# Mutating a minibinder against Lactobacillus thiamine diphosphokinase

The target was thiamine diphosphokinase from Lactobacillus.

Target sequence: MINPDFAIILNFNPTGANVNADALVRRARDIGARAVSGREELKAACEKYTIAYLPDQAGQHYKADEVVDALLAARKAGQALVVDVDGEDEADQAALDALNAWMHKFGHAVNEGQESDLSADAAEAFVLTNRHAPYQAYLFLKVPYPAEVKVTGLTEAPNRIEWLDGREECEFVFENGVLTVQLKKQESPFAWQLVRIQGHRPEDDIAETKF

Starting binder sequence: MTLKEFIKEKAGIDLSDEQVKRLLKRIARYVLKKYGKDISDAALILFIEDALFDDIPYGYFGFFDSYGDFDMEELDEVVKEFAKEVKKAVKASQ

Modelled complex:
């Protein structure tokens, strides 16, 4: 299986005979979900929009102010978030809008993130490693976060550390196997912020074509 | 629109034709090594899309920062065409 790790599965079970499968699956793709479940009418649209159809995936409904926390708790545990959606229910739509907003900024990190050997010492903070580029890691920080965080598990100093949203660089020191990162307060509406830790890339790549 | 044109429009990065060829070859080698010749079209498209956010294709950072910088349907359409060239290169590698 080529892409077995789904961060978000949207389980669509609208009532009634008229299922707008195209609209539902397009919404899922725009959010950055990689899998849907529910009504069988969705299968054809899944091929059109490059998304997996997974049968028999049941989750729960979420409120807009809970769903991102639930996503990150699932990802920290190495699991997918399964979101039940009953068509036009306002609470379900608000949860999808909240996912969409957060995923538009940070979705790559949860779609590509996997269990990491790196650990962070801030409360609720955790690290995922990019499963295709293991020299990239994502540090997940719940607001409010401390002015600095220590990350362990690296064998060498990273090349660059930056906020995922806006790409502002973070100052850091690497000594005795401990990475200490300075965390400036970011102006953001989101309760979760991300820092990308960029390690030293393998020599056999296209690095000489730097842009 | 080509992937080259899309990257220039959305990221401001103006790749030469030679750089696009190197990007294609790098992606094809990685796909062959990691997934083999029998990768599904969906898996290939999604991998290429993710690689555009990773630094696998170039440098230390991907071409794009966030999903919200552009229409994902537009990106998907552009990547589908590039994926055909990747798949040809993967099949030609023996």
């Amino acid at each position: 299986m080529i892409n077995p790790d789904f961060a978000i599965i949207l389980n669509f079970n609208p009532t009634g005979a008229n299922v707008n499968a195209d609209a539902l699956v397009r919404r899922a793709r725009d959010i950055g979900a990689r899998a849907v479940s529910g009504r069988e009418e969705l299968k054809a649209a899944c091929e059109k929009y490059t998304i997996a159809y997974l049968p028999d995936q049941a989750g729960q409904h979420y409120k807009a102010d809970e769903v991102v926390d639930a996503l990150l708790a699932a990802r920290k545990a190495g699991q997918a978030l399964v979101v039940d959606v009953d068509g036009e229910d306002e609470a379900d739509q608000a949860a999808l809008d909240a996912l969409n907003a957060w995923m538009h900024k940070f979705g790559h990190a949860v779609n590509e993130g996997q269990e990491s050997d790196l650990s962070a010492d801030a409360a609720e903070a955790f690290v995922l490693t990019n499963r295709h580029a293991p020299y990239q890691a994502y540090l997940f920080l719940k607001v409010p976060y401390p002015a600095e965080v220590k990350v362990t598990g690296l064998t060498e100093a990273p090349n660059r550390i930056e906020w995922l949203d806006g790409r502002e660089e973070c100052e850091f020191v690497f000594e005795n196997g401990v990475l200490t990162v300075q965390l400036k307060k970011q102006e953001s509406p989101f309760a979760w912020q991300l820092v990308r830790i960029q390690g030293h890339r393998p020599e056999d790549d296209i690095a000489e074509t730097k842009f | 629109m080509t992937l080259k044109e899309f990257i220039k429009e959305k990221a401001g990065i103006d790749l030469s034709d030679e750089q696009v060829k190197r990007l294609l070859k790098r992606i094809a080698r990685y796909v062959l090594k990691k997934y083999g010749k029998d990768i599904s079209d969906a898996a290939l498209i999604l991998f290429i899309e993710d690689a555009l956010f990773d630094d696998i294709p170039y440098g230390y950072f991907g071409f794009f920062d966030s999903y919200g910088d552009f229409d994902m349907e537009e990106l998907d359409e552009v990547v589908k065409e590039f994926a055909k060239e990747v798949k040809k290169a993967v099949k030609a590698s023996q």

All structures and outcomes described here were predicted by computation, and none was measured in an experiment.

## Trial 1: P to H at position 57

Changing P to H at binder position 57 ranked far lower than the starting design, which was retained. This loop proline had only grazed target I206, yet the histidine variant could not be placed on the target with confidence. So slight a contact suggests that proline mattered for shaping the loop.

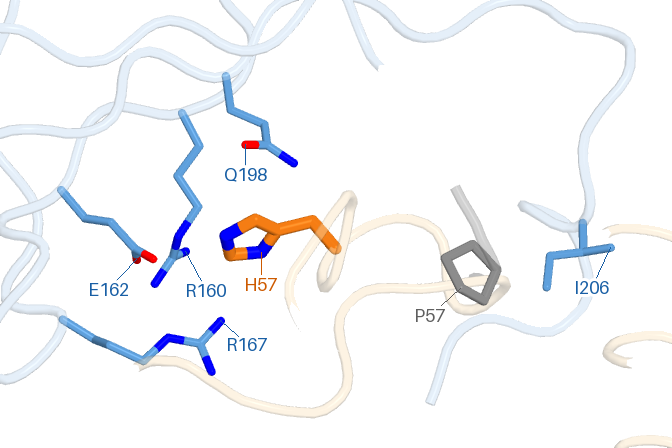
P to H at position 57, overlaid on the earlier pose, with the old side chain gray, the new one orange and target residues, including R160, Q198 and I206, blue. Dashes in these pictures mark polar contacts in a single prediction; the text counts only contacts that most of the models share.

## Trial 2: D to K at position 76

The D to K mutation at position 76 came out far behind the starting design in the prediction and was dropped. In the binder's fourth helix, D76 had formed a salt bridge with target R29. Lysine gave no reliable pose, plausibly because it turned that attraction into repulsion.

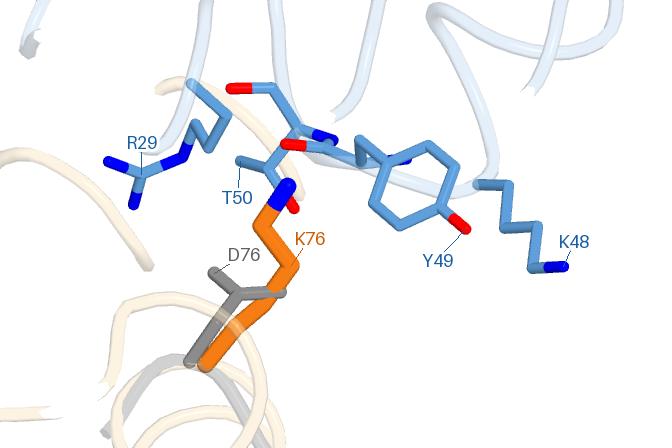
D to K at position 76, overlaid on the earlier pose near target R29 and T50.

## Trial 3: R to S at position 22

R to S at position 22 ranked about level with the starting design and was not adopted. R22, in the binder's second helix, had rested against target T209, whereas serine made no lasting contact. That packing appeared dispensable, although a new salt bridge from binder R29 to target D205 may have compensated.

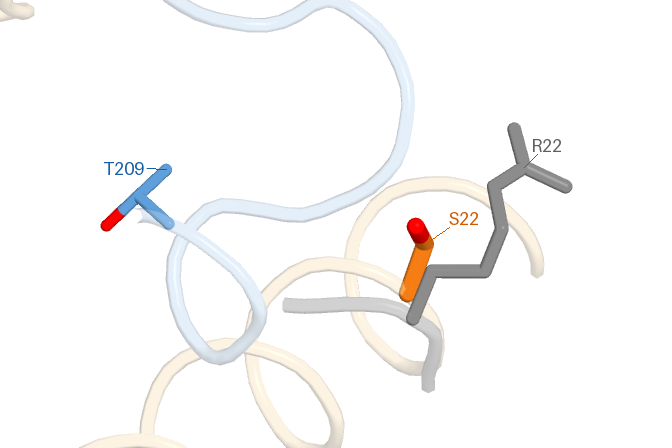
R to S at position 22, beside target T209.

## Trial 4: Y to Q at position 67

Against the starting design, Y to Q at position 67 was computed to be strongly unfavorable and was discarded. From a binder loop, Y67 had nestled against target G32, M103, H104, G107 and H108, hydrogen bonding to N111 and, backbone to backbone, to H104. Glutamine left the binding geometry uncertain. It can form hydrogen bonds, but probably could not replace the broad aromatic surface.

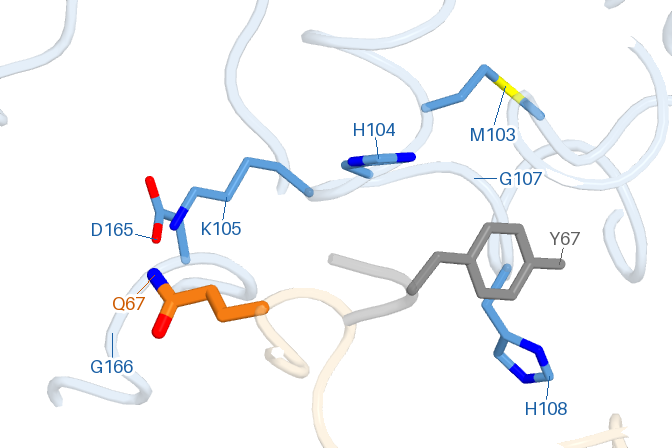
Y to Q at position 67, overlaid on the earlier pose near target M103, H104 and H108.

## Trial 5: D to Y at position 54

With D to Y at position 54, the binder ranked lower, so the starting design stayed. Binder loop residue D54 had hydrogen bonded to target H108 and N130, despite the like charge of target E112 nearby. No dependable pose emerged for tyrosine, whose bulk may have suited this polar site poorly.

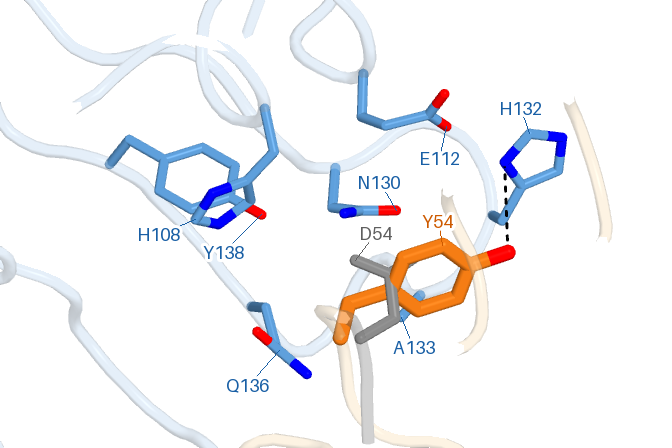
D to Y at position 54, among target H108, E112 and N130.

## Trial 6: F to D at position 61

F to D at position 61 came out ahead of the starting design in the prediction and became the best design so far. In the binder loop, F61 had lain against target R160, E162, R167, R196 and Q198. Aspartate formed salt bridges with these arginines and a backbone hydrogen bond to R167, while binder E73 gained packing against target R26. Matching the patch's positive charge apparently outweighed repulsion from target E162.

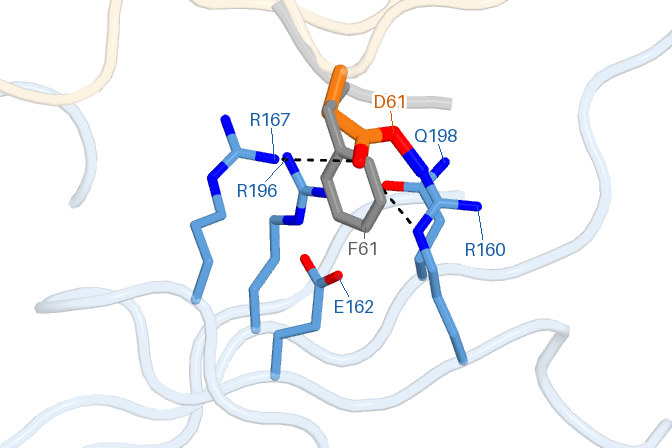
F to D at position 61, among target R160, E162, R167 and R196.

## Trial 7: P to L at position 57

Added to the D61 design, P to L at position 57 was computed to be unfavorable and was not kept. Leucine packed against target F211, which proline had only brushed, but binder D76 lost a hydrogen bond to target T50. As with histidine, giving up proline's backbone restraint may have been the cost.

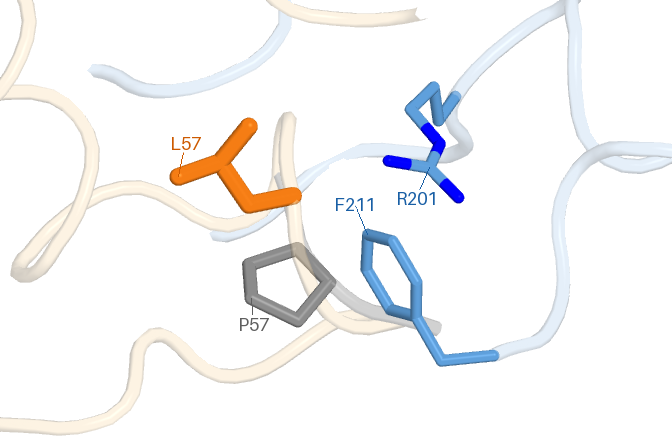
P to L at position 57, near target R201 and F211.

## Trial 8: L to W at position 46

The L to W mutation at position 46 ranked far higher than the D61 design and was carried forward with D61. In the binder's third helix, leucine had contacted target R34 and T50. Tryptophan retained these, reached target P4, F6 and I51, and hydrogen bonded to the T50 backbone. Its large ring, which also carries a hydrogen bond donor, probably covered this partly nonpolar surface more fully. Nearby, binder D50 exchanged packing against target H108 for packing and a hydrogen bond with H132.

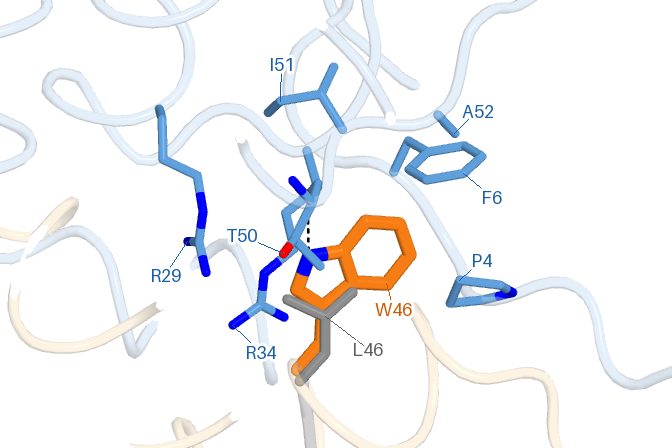
L to W at position 46, among target P4, F6, R34, T50 and I51.

## Trial 9: G to Y at position 59

In the prediction, G to Y at position 59 came out behind the design with W46 and D61, and was set aside. The backbone of binder G59 had hydrogen bonded to target R201, while tyrosine found no steady partner. Glycine's flexibility may have allowed the loop to make that bond.

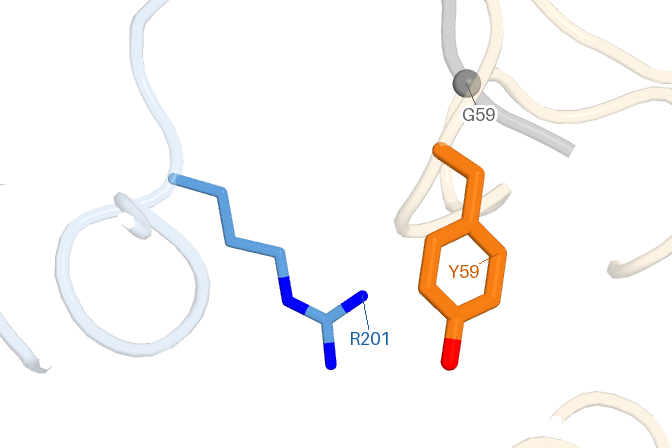
G to Y at position 59, beside target R201.

## Trial 10: W to E at position 46

W to E at position 46 ranked far lower than the best design so far, so tryptophan remained. Binder W46 had spanned target P4, F6, R34, T50 and I51, but glutamate yielded no trustworthy pose. Taken with the leucine result, this suggested that the site rewarded a broad nonpolar surface over negative charge, even with an arginine nearby.

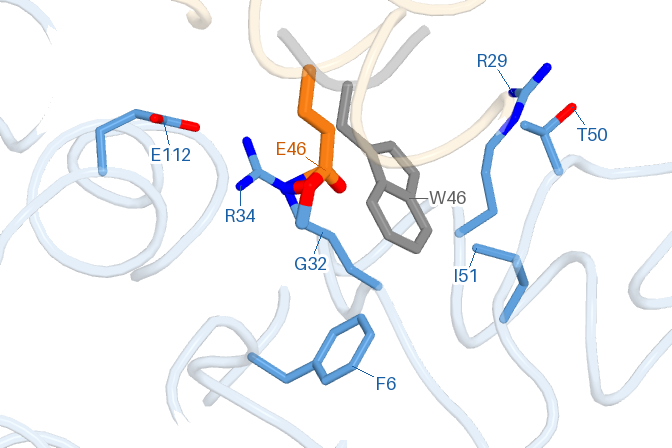
W to E at position 46, near target F6, R34, T50 and I51.

## Trial 11: F to S at position 53

Relative to the best design so far, F to S at position 53 was computed to be unfavorable and was dropped. F53, in the binder's third helix, had leaned on target H108, whereas the small serine merely skimmed target R167. Lost aromatic packing was a likely cause, though binder D50 also let go of target H132.

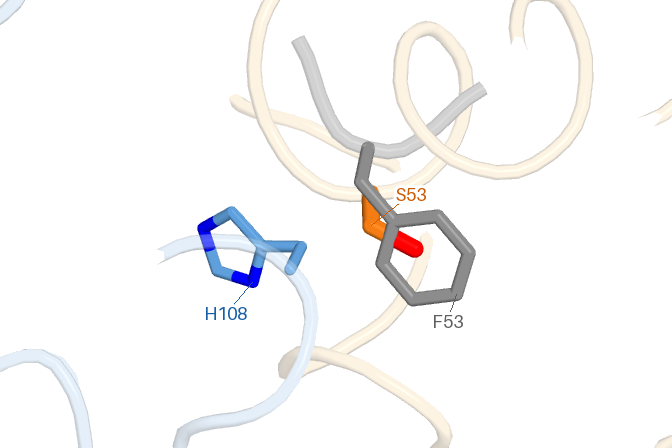
F to S at position 53, beside target H108.

## Trial 12: K to G at position 80

The variant with K to G at position 80 ranked far lower, leaving the best design so far unchanged. Binder K80 had hydrogen bonded to the backbone of target K48, and glycine held no stable contact. Glycine also tends to destabilize helices, so it may have loosened the binder's fourth helix.

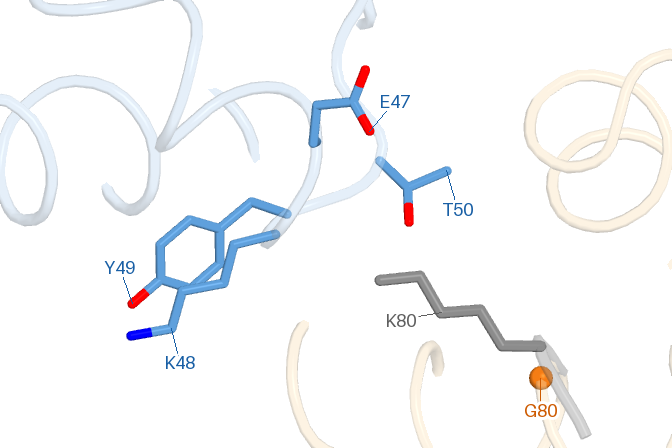
K to G at position 80, near target E47, K48 and Y49.

## Trial 13: Y to N at position 60

Y to N at position 60 was computed to be roughly neutral, and the best design so far kept its tyrosine. Binder Y60 had packed against target R160. Asparagine instead touched target F211 and made a backbone hydrogen bond to target R201. Binder D54 gained polar contacts while binder D55 lost some, so changes along the loop may have canceled out.

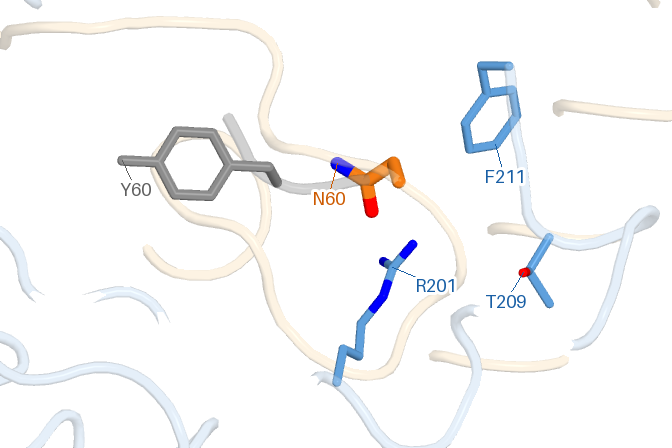
Y to N at position 60 near target R201 and F211, with the old binder overlaid on the new pose.

## Trial 14: D to R at position 50

D to R at position 50 came out far behind the best design so far in the prediction and was rejected. In the binder's third helix, D50 had formed a salt bridge with target R34 while lying near the like charge of target E112. Arginine paired with E112 instead and kept the hydrogen bond to target H132. The R34 pairing may have been worth more, although binder Y35 also lost packing against target I2, and binder D76 its hydrogen bond to target T50.

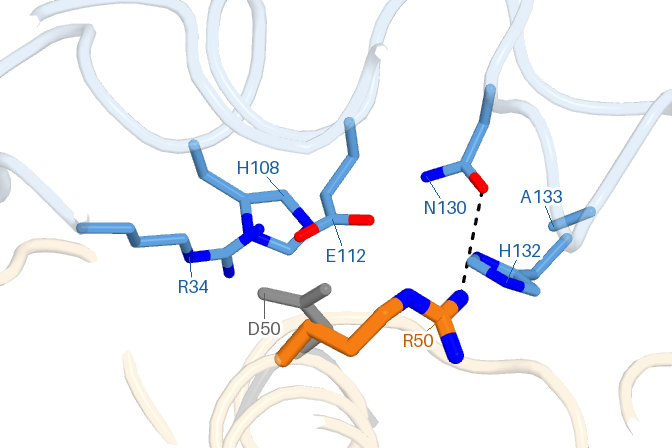
D to R at position 50, among target R34, E112 and H132.

## Trial 15: Y to G at position 35

Mutating Y to G at position 35 ranked far lower than the best design so far and was not carried forward. From the binder's second helix, Y35 had packed against target I2 and hydrogen bonded to target H132. Glycine did neither and the binder shifted on the target, suggesting that tyrosine had helped set its orientation.

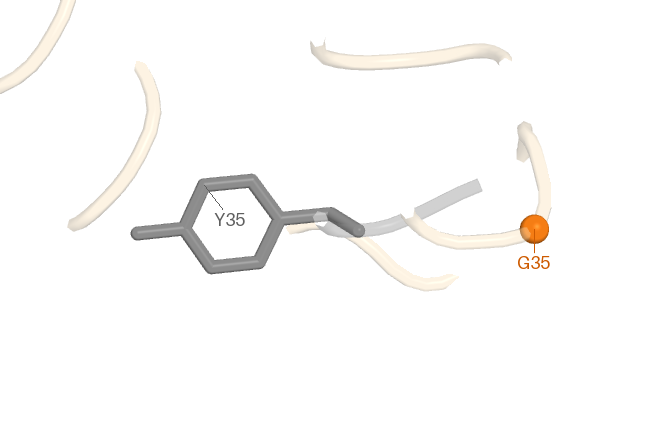
Y to G at position 35, with the old binder overlaid on the new pose.

## The final design

The best design overall combined F to D at position 61 with L to W at position 46. It ranked far higher than the starting design, and its interface was predicted with confidence.

Final binder sequence: MTLKEFIKEKAGIDLSDEQVKRLLKRIARYVLKKYGKDISDAALIWFIEDALFDDIPYGYDGFFDSYGDFDMEELDEVVKEFAKEVKKAVKASQ

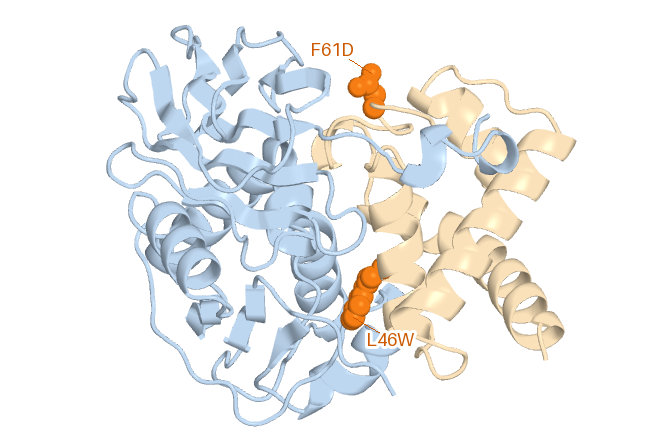
The final complex, with the target pale blue, the binder pale orange and the side chains of binder W46 and D61 as orange spheres.

## What this target wants from a binder

The predictions favored aromatic anchors on the binder: tryptophan at 46 against the target surface around F6 and T50, tyrosine at 67 against H104 and its neighbors, tyrosine at 35 beside I2 and H132, and phenylalanine at 53 against H108. They also favored aspartates facing target arginines, with binder position 61 at R167 and R196, 50 at R34, and 76 at R29. Binder D54 and K80 supplied modelled hydrogen bonds, while binder P57 and G59 probably supported the loop's shape.

The changes to avoid, by these predictions, were reversing the charge at 50 or 76, replacing aromatic anchors with smaller or polar residues, adding bulk at 54, 57 or 59, and placing glycine at 80. Binder positions 22 and 60 tolerated the small polar residues tried, without a computed gain.